# Shaping a minibinder against an AraC family regulator

The target is an AraC family transcriptional regulator from Paraburkholderia phenoliruptrix, possibly just one domain of it: MTLHQAFWHGGAPFGCALAQQIFAVPEYHWTLSEVAQAVGTDTGTLQMRLFREAYSFASSLKRCRMLRLFLSALSEDIPPPDLSPSVRNPHRLDSMFKAAFQTRLTIIEQCRLPTLTERSMKRTGNEFQMRNAPDVVSIKSR

The starting design is a 91-residue minibinder: MSEEEKKEMAEILKRFIISSELLKLLVKQLAEQPGYTKEEIEEVIKVGRNFLEKIASFEKDFPDLPPHVYRVVRKYASNIEKLVKELEDLL

Computed backbone of the complex, before any changes:
């Protein structure tokens, strides 16, 4: 279901449909203006609809991004989102992540379990060295 | 078992323990906060099941585990199974 269909014809709260789309593509530069354009309305109408649903766009965007980061840190099968430079700032990410989950993203990434095929071919020590490499390489490979 | 294999086994076991505790933290957050979608919860379930597969692979790769290590591995596998069940109850 598209965001346009969810806004005008959906049976469920629009905030749920929006959260689902944000979670699927958390790296996208989500703004209320762009969402309003996608559903064919103005930002005021969109904001009123979200207000009636008790939906916080900023809160939901942060939640979806932090959950995706958490899951990608726990599992090599989930690619980390390629977030914008302002979100990727290490101090800002660490602060936001610690506020949400009371742990550090860097600690989680250090503890990631290897894949079955990677475990049979590579030692755990090599993965520690790969932690110091840019995450772009890991994202690009899967 | 060689000393190199013991070191590798110990390192992987440490990662199991920490990852299990982190998954427990995440499950608690999902259970305590409203607004997570079914799709979000299902994705967390997939991660939990992937951990169980990695534990099974670990037991296969190290078939002669000392009894005290085996008990730790089984304890964390049981903990992860319980966490997955808690998530399924949220659906």
């Amino acid at each position: 279901m598209t965001l346009h269909q969810a806004f005008w014809h959906g049976g469920a709260p629009f905030g749920c449909a929006l959260a689902q789309q944000i979670f699927a593509v958390p790296e996208y530069h989500w703004t209320l203006s762009e969402v309003a354009q996608a559903v064919g309305t103005d930002t005021g109408t969109l904001q009123m609809r979200l207000f009636r649903e008790a939906y916080s766009f900023a809160s939901s965007l942060k939640r979806c991004r932090m959950l995706r980061l958490f899951l990608s840190a726990l599992s090599e099968d989930i690619p980390p989102p390629d977030l914008s430079p302002s979100v990727r700032n290490p101090h800002r990410l660490d602060s936001m992540f610690k506020a949400a989950f009371q742990t550090r993203l860097t600690i989680i990434e250090q503890c990631r379990l290897p894949t079955l095929t990677e475990r049979s071919m590579k030692r755990t020590g090599n993965e520690f060295q790969m932690r110091n490499a840019p995450d772009v390489v890991s994202i690009k490979s899967r | 078992m060689s000393e190199e294999e013991k070191k590798e086994m110990a390192e992987i076991l440490k990662r199991f323990i920490i990852s299990s505790e982190l998954l427990k933290l995440l499950v608690k957050q999902l259970a305590e906060q409203p607004g997570y979608t079914k799709e979000e919860i299902e994705e967390v379930i997939k991660v939990g099941r992937n951990f169980l597969e990695k534990i099974a692979s670990f037991e296969k790769d190290f078939p002669d585990l000392p009894p005290h290590v085996y008990r730790v591995v089984r304890k964390y596998a049981s903990n992860i199974e319980k966490l997955v069940k808690e998530l399924e109850d949220l659906l």

The site is largely helical. Binder helix 1 lies against the target's F70, L74, F101, I108 and C111. A binder loop meets target R63 and L67, and helix 2 runs from target Q20 and F23, past L71 and L74, to L113, L116 and R119.

All structures and binding effects here are computed predictions, and none has been measured. Each round tests one or two replacements in the binder against the parent, the best design so far.

## The two binder helices

Round 1 tries E43->Q in helix 2, and predicted binding is essentially unchanged. The glutamate rests against target F23, L71 and I78. Glutamine keeps only the F23 contact, and the pose shifts. Removing the charge at this greasy spot is not enough to help.

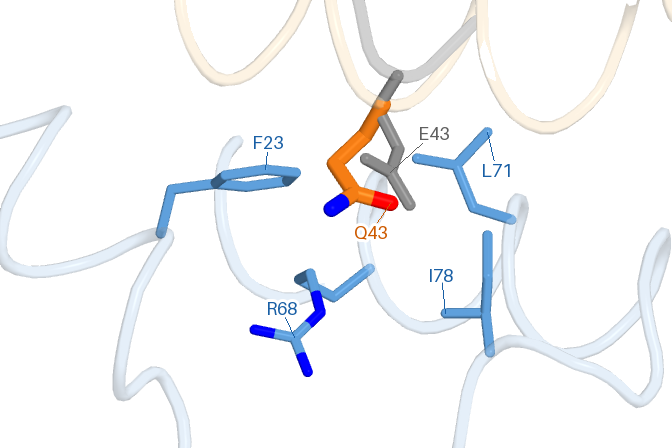
Binder E43->Q near target F23, L71 and I78, with the old side chain gray, the new one orange and target residues blue. Only one of the repeated predictions is pictured each time, with dashes for its possible hydrogen bonds; some don't hold up in repeat predictions, and the text doesn't count them.

In round 2, E11->F in helix 1 ranks level with the parent. E11 has no consistent partner, and in the shifted pose the phenylalanine only grazes target P114 and T115, probably burying too little surface to matter.

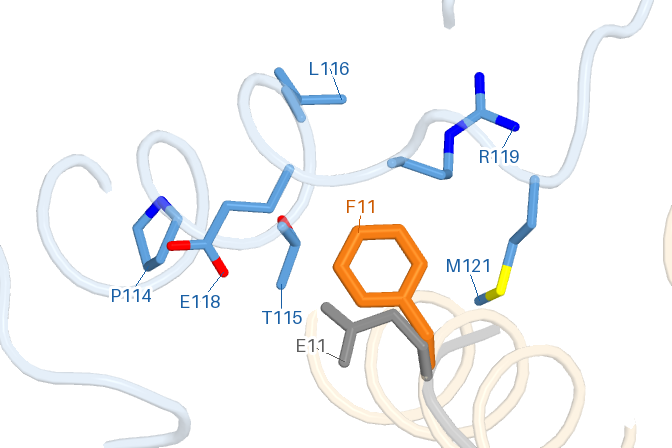
E11->F near target P114 and T115, with the old binder laid onto the new pose.

Round 3 makes L26->Y, which is predicted to destabilize the complex. This helix 1 leucine nestles among target L67, F70 and F101. With tyrosine, no reliable pose emerges, so there are no new contacts to inspect. A larger ring with a polar hydroxyl may fit poorly in this hydrophobic patch.

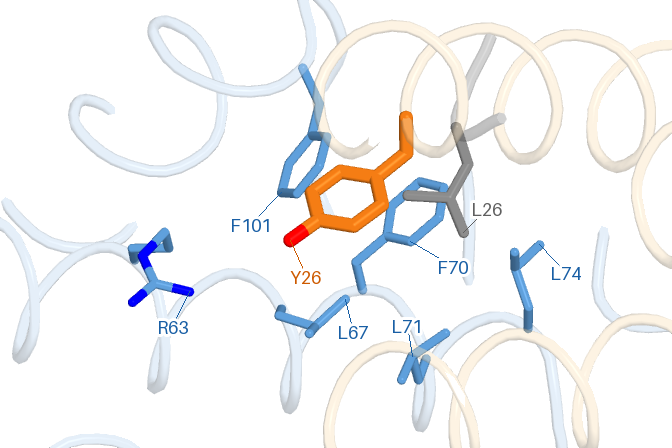
L26->Y amid target L67, F70 and F101.

Round 4 brings E43->A, and predicted binding is greatly improved. Like glutamine, alanine keeps target F23 and gives up L71 and I78. The pose shifts, with binder T37 now meeting target C16 and binder N50 hydrogen bonding to target S75. Since glutamine also removes the charge without helping, the likely advantage is a small, nonpolar side chain that lets helix 2 settle. This design becomes the parent.

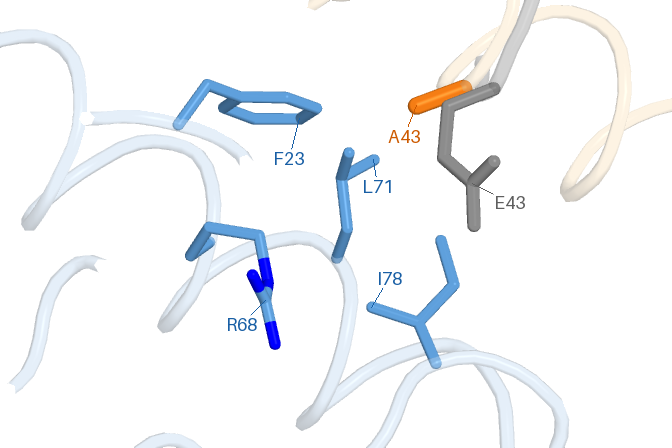
E43->A beside target F23, L71 and I78.

With I18->R, round 5 ranks higher. Both side chains lie against target C111, so the contacts do not explain the gain. Arginine may simply suit a partly exposed position on helix 1, offering a nonpolar stem and a water-friendly tip. R18 is carried forward alongside A43.

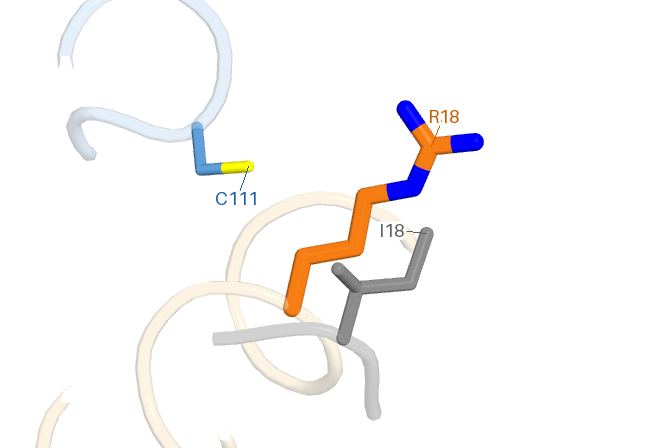
I18->R next to target C111.

Round 6 tests Q29->I, with no appreciable effect on predicted binding. Isoleucine takes over glutamine's contact with target F101, but the pose shifts and binder L26 loses touch with that same ring. Any benefit from a greasier residue may be offset by that loss.

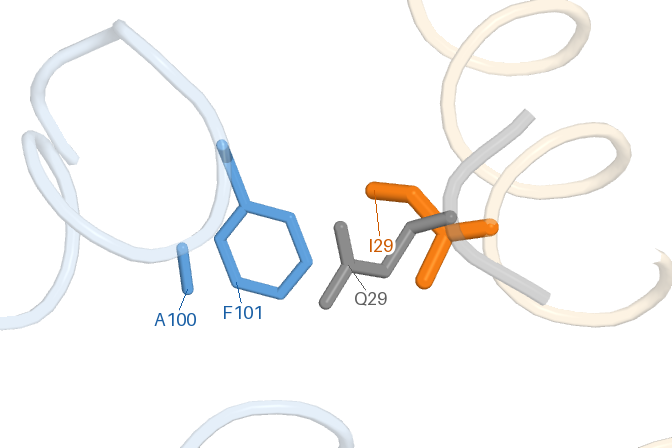
Q29->I beside target A100 and F101.

Round 7 pairs K54->F with D61->V in helix 2, and the ranking holds steady. K54 lies against target L113 and hydrogen bonds to its backbone, while phenylalanine trades that bond for wider contact with L113, P114 and L116. Valine sits against target L116, which D61 only brushes. Binder S19 and F58 also gain contacts, while binder L22 loses target L74. The extra hydrophobic contact brings no net gain, and the parent stays.

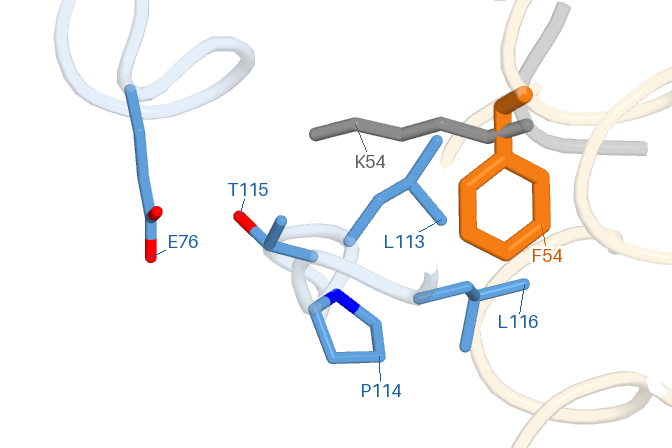
K54->F near target L113, P114 and L116.

Round 8 combines L22->F and E39->K, and the pair is predicted to stabilize the complex. In helix 1, phenylalanine keeps target F70 and I108, exchanges L74 and C111 for T103 and I107, and is joined on F70 by binder L25. In helix 2, lysine stays against target Q20, now hydrogen bonding through its own backbone. An aromatic ring plausibly fills the hydrophobic patch better, but neither replacement is tested alone, so the credit cannot be divided. Both enter the parent.

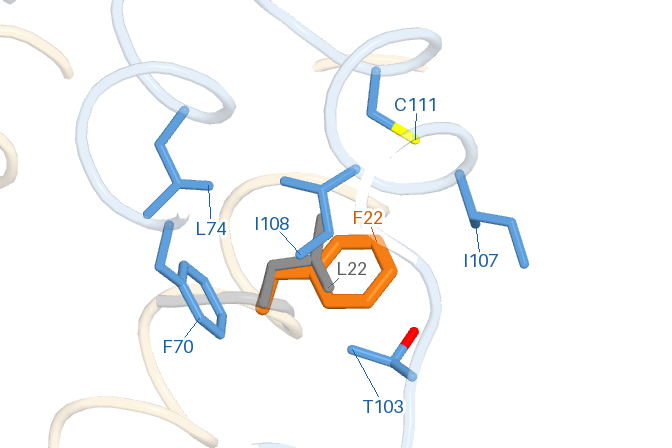
L22->F among target F70, T103, I107 and I108.

## Around the target's L113 loop

In round 9, S2->I and R15->W together rank lower. Position 2 has no lasting target contact either way. R15 touches target C111 and hydrogen bonds to the backbone of R112, whereas tryptophan bonds to the backbone of C111 and spreads over C111, R112 and L113. The pose shifts: binder I12 gains target L113 and L116, but binder F16 loses L113, and binder S19 and K54 lose their hydrogen bonds to the target backbone. The bulky ring may be displacing its neighbors, though its effect is not isolated.

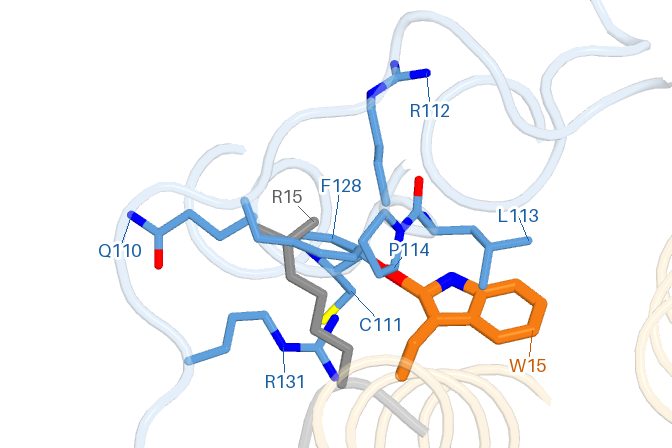
R15->W near target C111, R112 and L113.

Round 10 introduces F51->L and K54->R, leaving predicted binding about where it was. Leucine gives up the ring's contact with target L74 and scarcely reaches L113. Arginine stays on target L113 without the backbone hydrogen bond. New contacts from binder R15 to target Q110 and from binder D61 to target R119 may compensate.

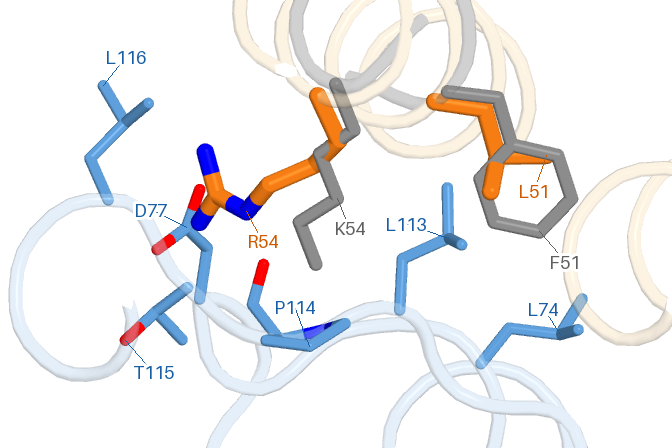
K54->R and F51->L near target L74 and L113.

S57->E, in round 11, ranks alongside the parent. Serine sits against target L116, while glutamate only skims L116 and R119. Placing an acid near that arginine yields no salt bridge here.

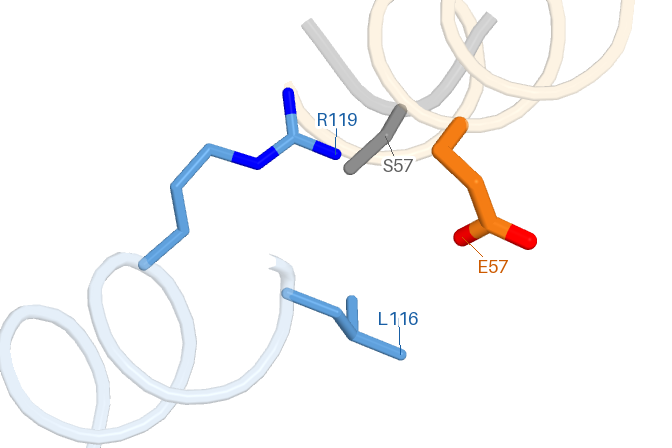
S57->E beside target L116 and R119.

Round 12 tries F51->Y, and predicted binding is unchanged. Tyrosine keeps the contact with target L74 and adds a hydrogen bond to its backbone. Meanwhile, binder S19 swaps its hydrogen bond to the target C111 backbone for simple contact, so the gain and loss may cancel.

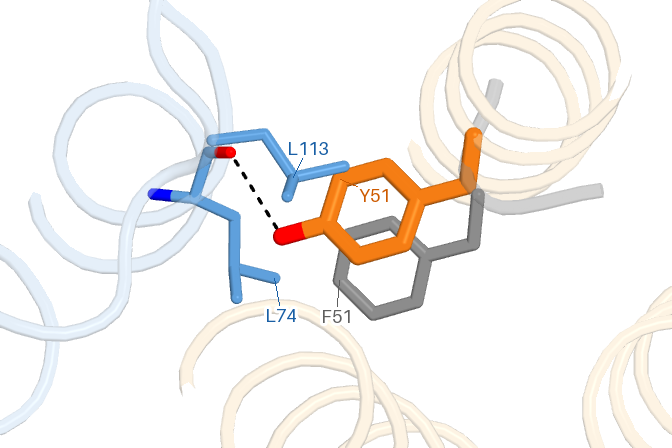
F51->Y near target L74 and L113.

## The edges of the site

Round 13 makes Q29->K, which neither raises nor lowers the ranking noticeably. Lysine keeps the contact with target F101 and adds a hydrogen bond to Q102, while binder E8 comes against target R119. Glutamine, isoleucine and lysine all reach F101, suggesting that this position mainly needs some carbon surface facing the ring.

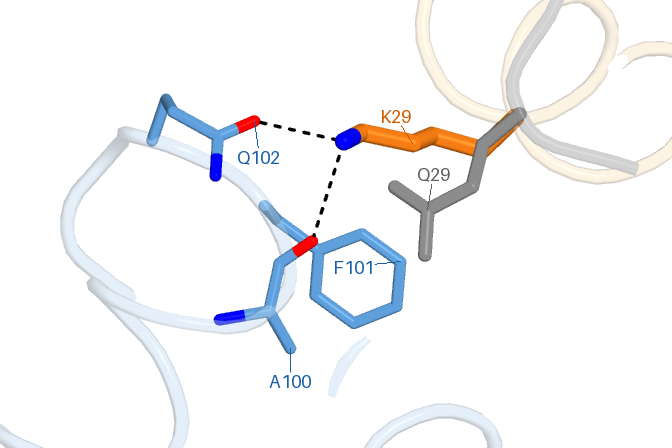
Q29->K near target F101 and Q102.

In round 14, E5->I makes little difference to predicted binding. E5, early in helix 1, has no regular partner, and isoleucine just brushes target S141. Binder D61 moves its salt bridge from target R119 to R123. Position 5 seems too peripheral to contribute much.

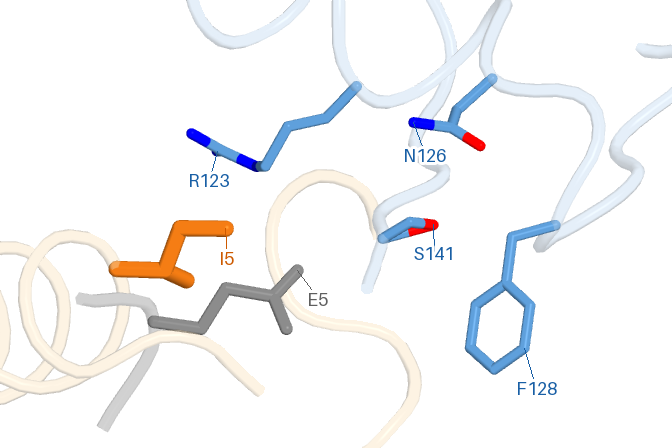
E5->I near target R123, F128 and S141.

## Along helix 2 and across the hydrophobic face

Round 15 tests K54->L alone, and it ranks much like the parent. Leucine keeps the contact with target L113 but loses the backbone hydrogen bond, while binder S57 gains a hydrogen bond to target R119. Neither lysine's charge nor its bond appears essential.

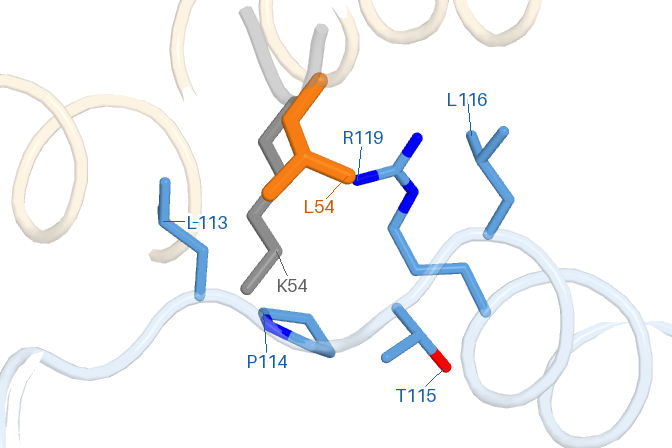
K54->L beside target L113 and P114.

Round 16 joins F51->Y and S57->E, and predicted binding is again unchanged. Tyrosine hydrogen bonds to the backbone of target L74, with its packing moving from L74 to L113. Glutamate has only a glancing contact with target L116, where serine sat closely. Two individually neutral replacements stay neutral together.

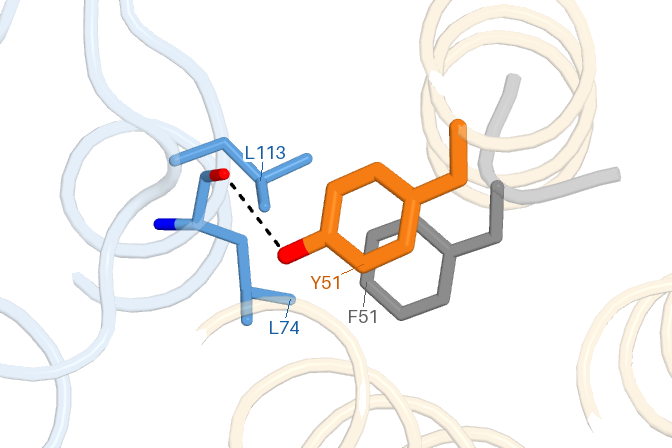
F51->Y with target L74 and L113.

Round 17 pairs Y36->F with K54->E, and predicted binding is sharply reduced. In the binder loop, phenylalanine keeps tyrosine's contacts with target R63 and L67. Glutamate stays on target L113, losing the backbone hydrogen bond but forming a salt bridge with R119, which binder S57 now also hydrogen bonds to. These contacts do not explain the drop, especially as K54->L loses the same bond harmlessly. The cause could be the negative charge at 54, the missing hydroxyl at 36, or both.

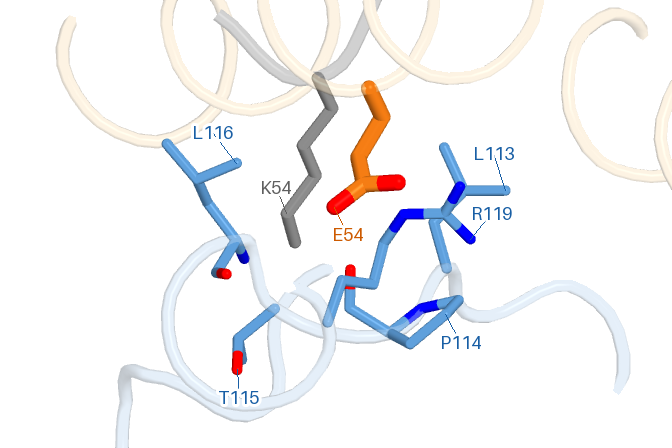
K54->E near target L113 and R119.

In round 18, L23->D ranks far lower. This helix 1 leucine only just reaches target L74, yet with aspartate the pose can no longer be predicted with confidence. Leucine may support the binder's own helix packing, and a charge beside the hydrophobic face would be costly to bury.

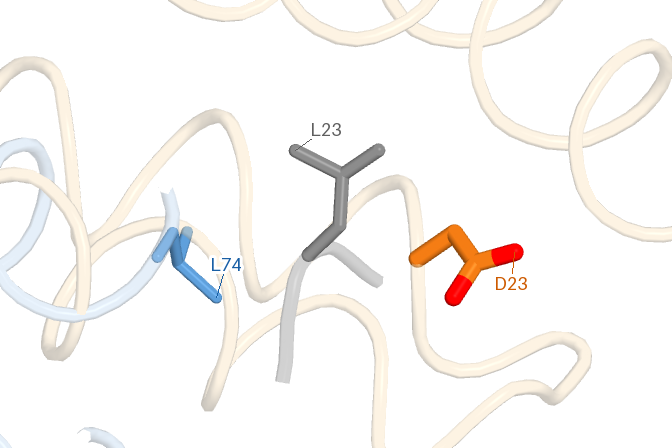
L23->D near target L74, with the variant laid onto the earlier design's pose.

Round 19 combines F51->Y with D61->E, and the ranking hardly moves. Tyrosine hydrogen bonds to the backbone of target L74 and touches both L74 and L113. The longer acid at 61 exchanges the salt bridge to target R119 for contact and a hydrogen bond with S120, while binder E8 comes against R119. This end of the interface seems to accept several arrangements.

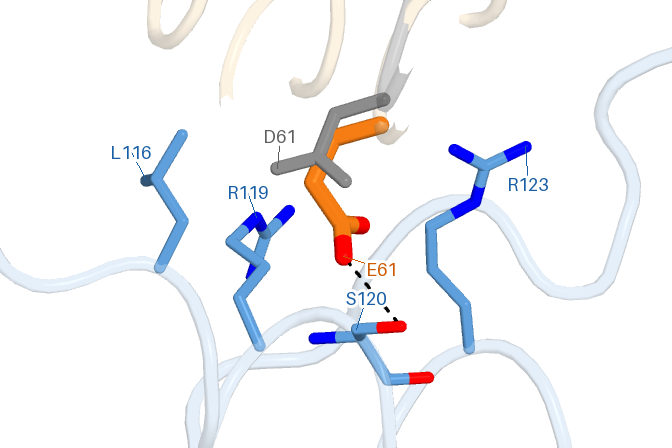
D61->E near target R119 and S120.

## What this target wants

The best design overall comes from round 8 and carries I18->R, L22->F, E39->K and E43->A. It ranks far higher than the start, and its interface is predicted with confidence.

Its sequence is: MSEEEKKEMAEILKRFIRSSEFLKLLVKQLAEQPGYTKKEIEAVIKVGRNFLEKIASFEKDFPDLPPHVYRVVRKYASNIEKLVKELEDLL

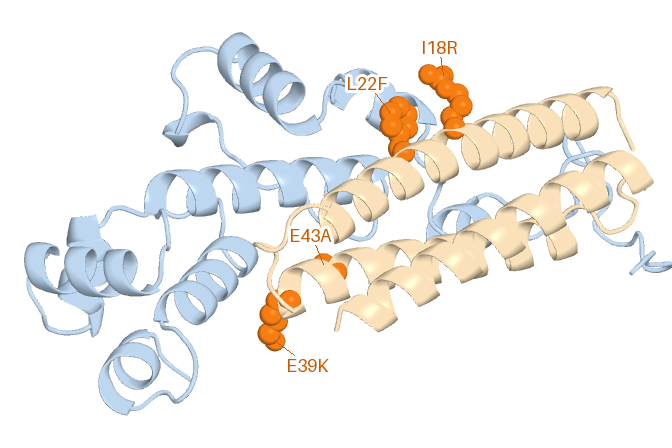
The whole final complex, with the target pale blue, the binder pale orange and side chains that differ from the start as orange spheres.

The predictions favor a well-fitted hydrophobic center. Binder F22, L25 and L26 cover the patch around target L67, F70, F101 and I108, with leucine at 23 beside them and V47 and F51 against target L74. Opposite target F23, binder position 43 does best with small, nonpolar alanine, the clearest single gain. Arginine is preferred to isoleucine at 18, and F22 is favored in combination with K39.

Around that center, the modelled complex retains hydrogen bonds from binder R15 and S19 to the target backbone at R112 and C111, and binder Y36 and E40 against target R63 and L67. Binder positions 5, 11, 29, 51, 57 and 61 tolerate the alternatives tried, as does 54 with leucine, phenylalanine or arginine.

The predictions argue against tyrosine at 26, aspartate at 23, and the pairs S2->I with R15->W and Y36->F with K54->E. They give little reward for extra hydrogen bonds or greasy contacts at the rim, so the fit of the center deserves attention first.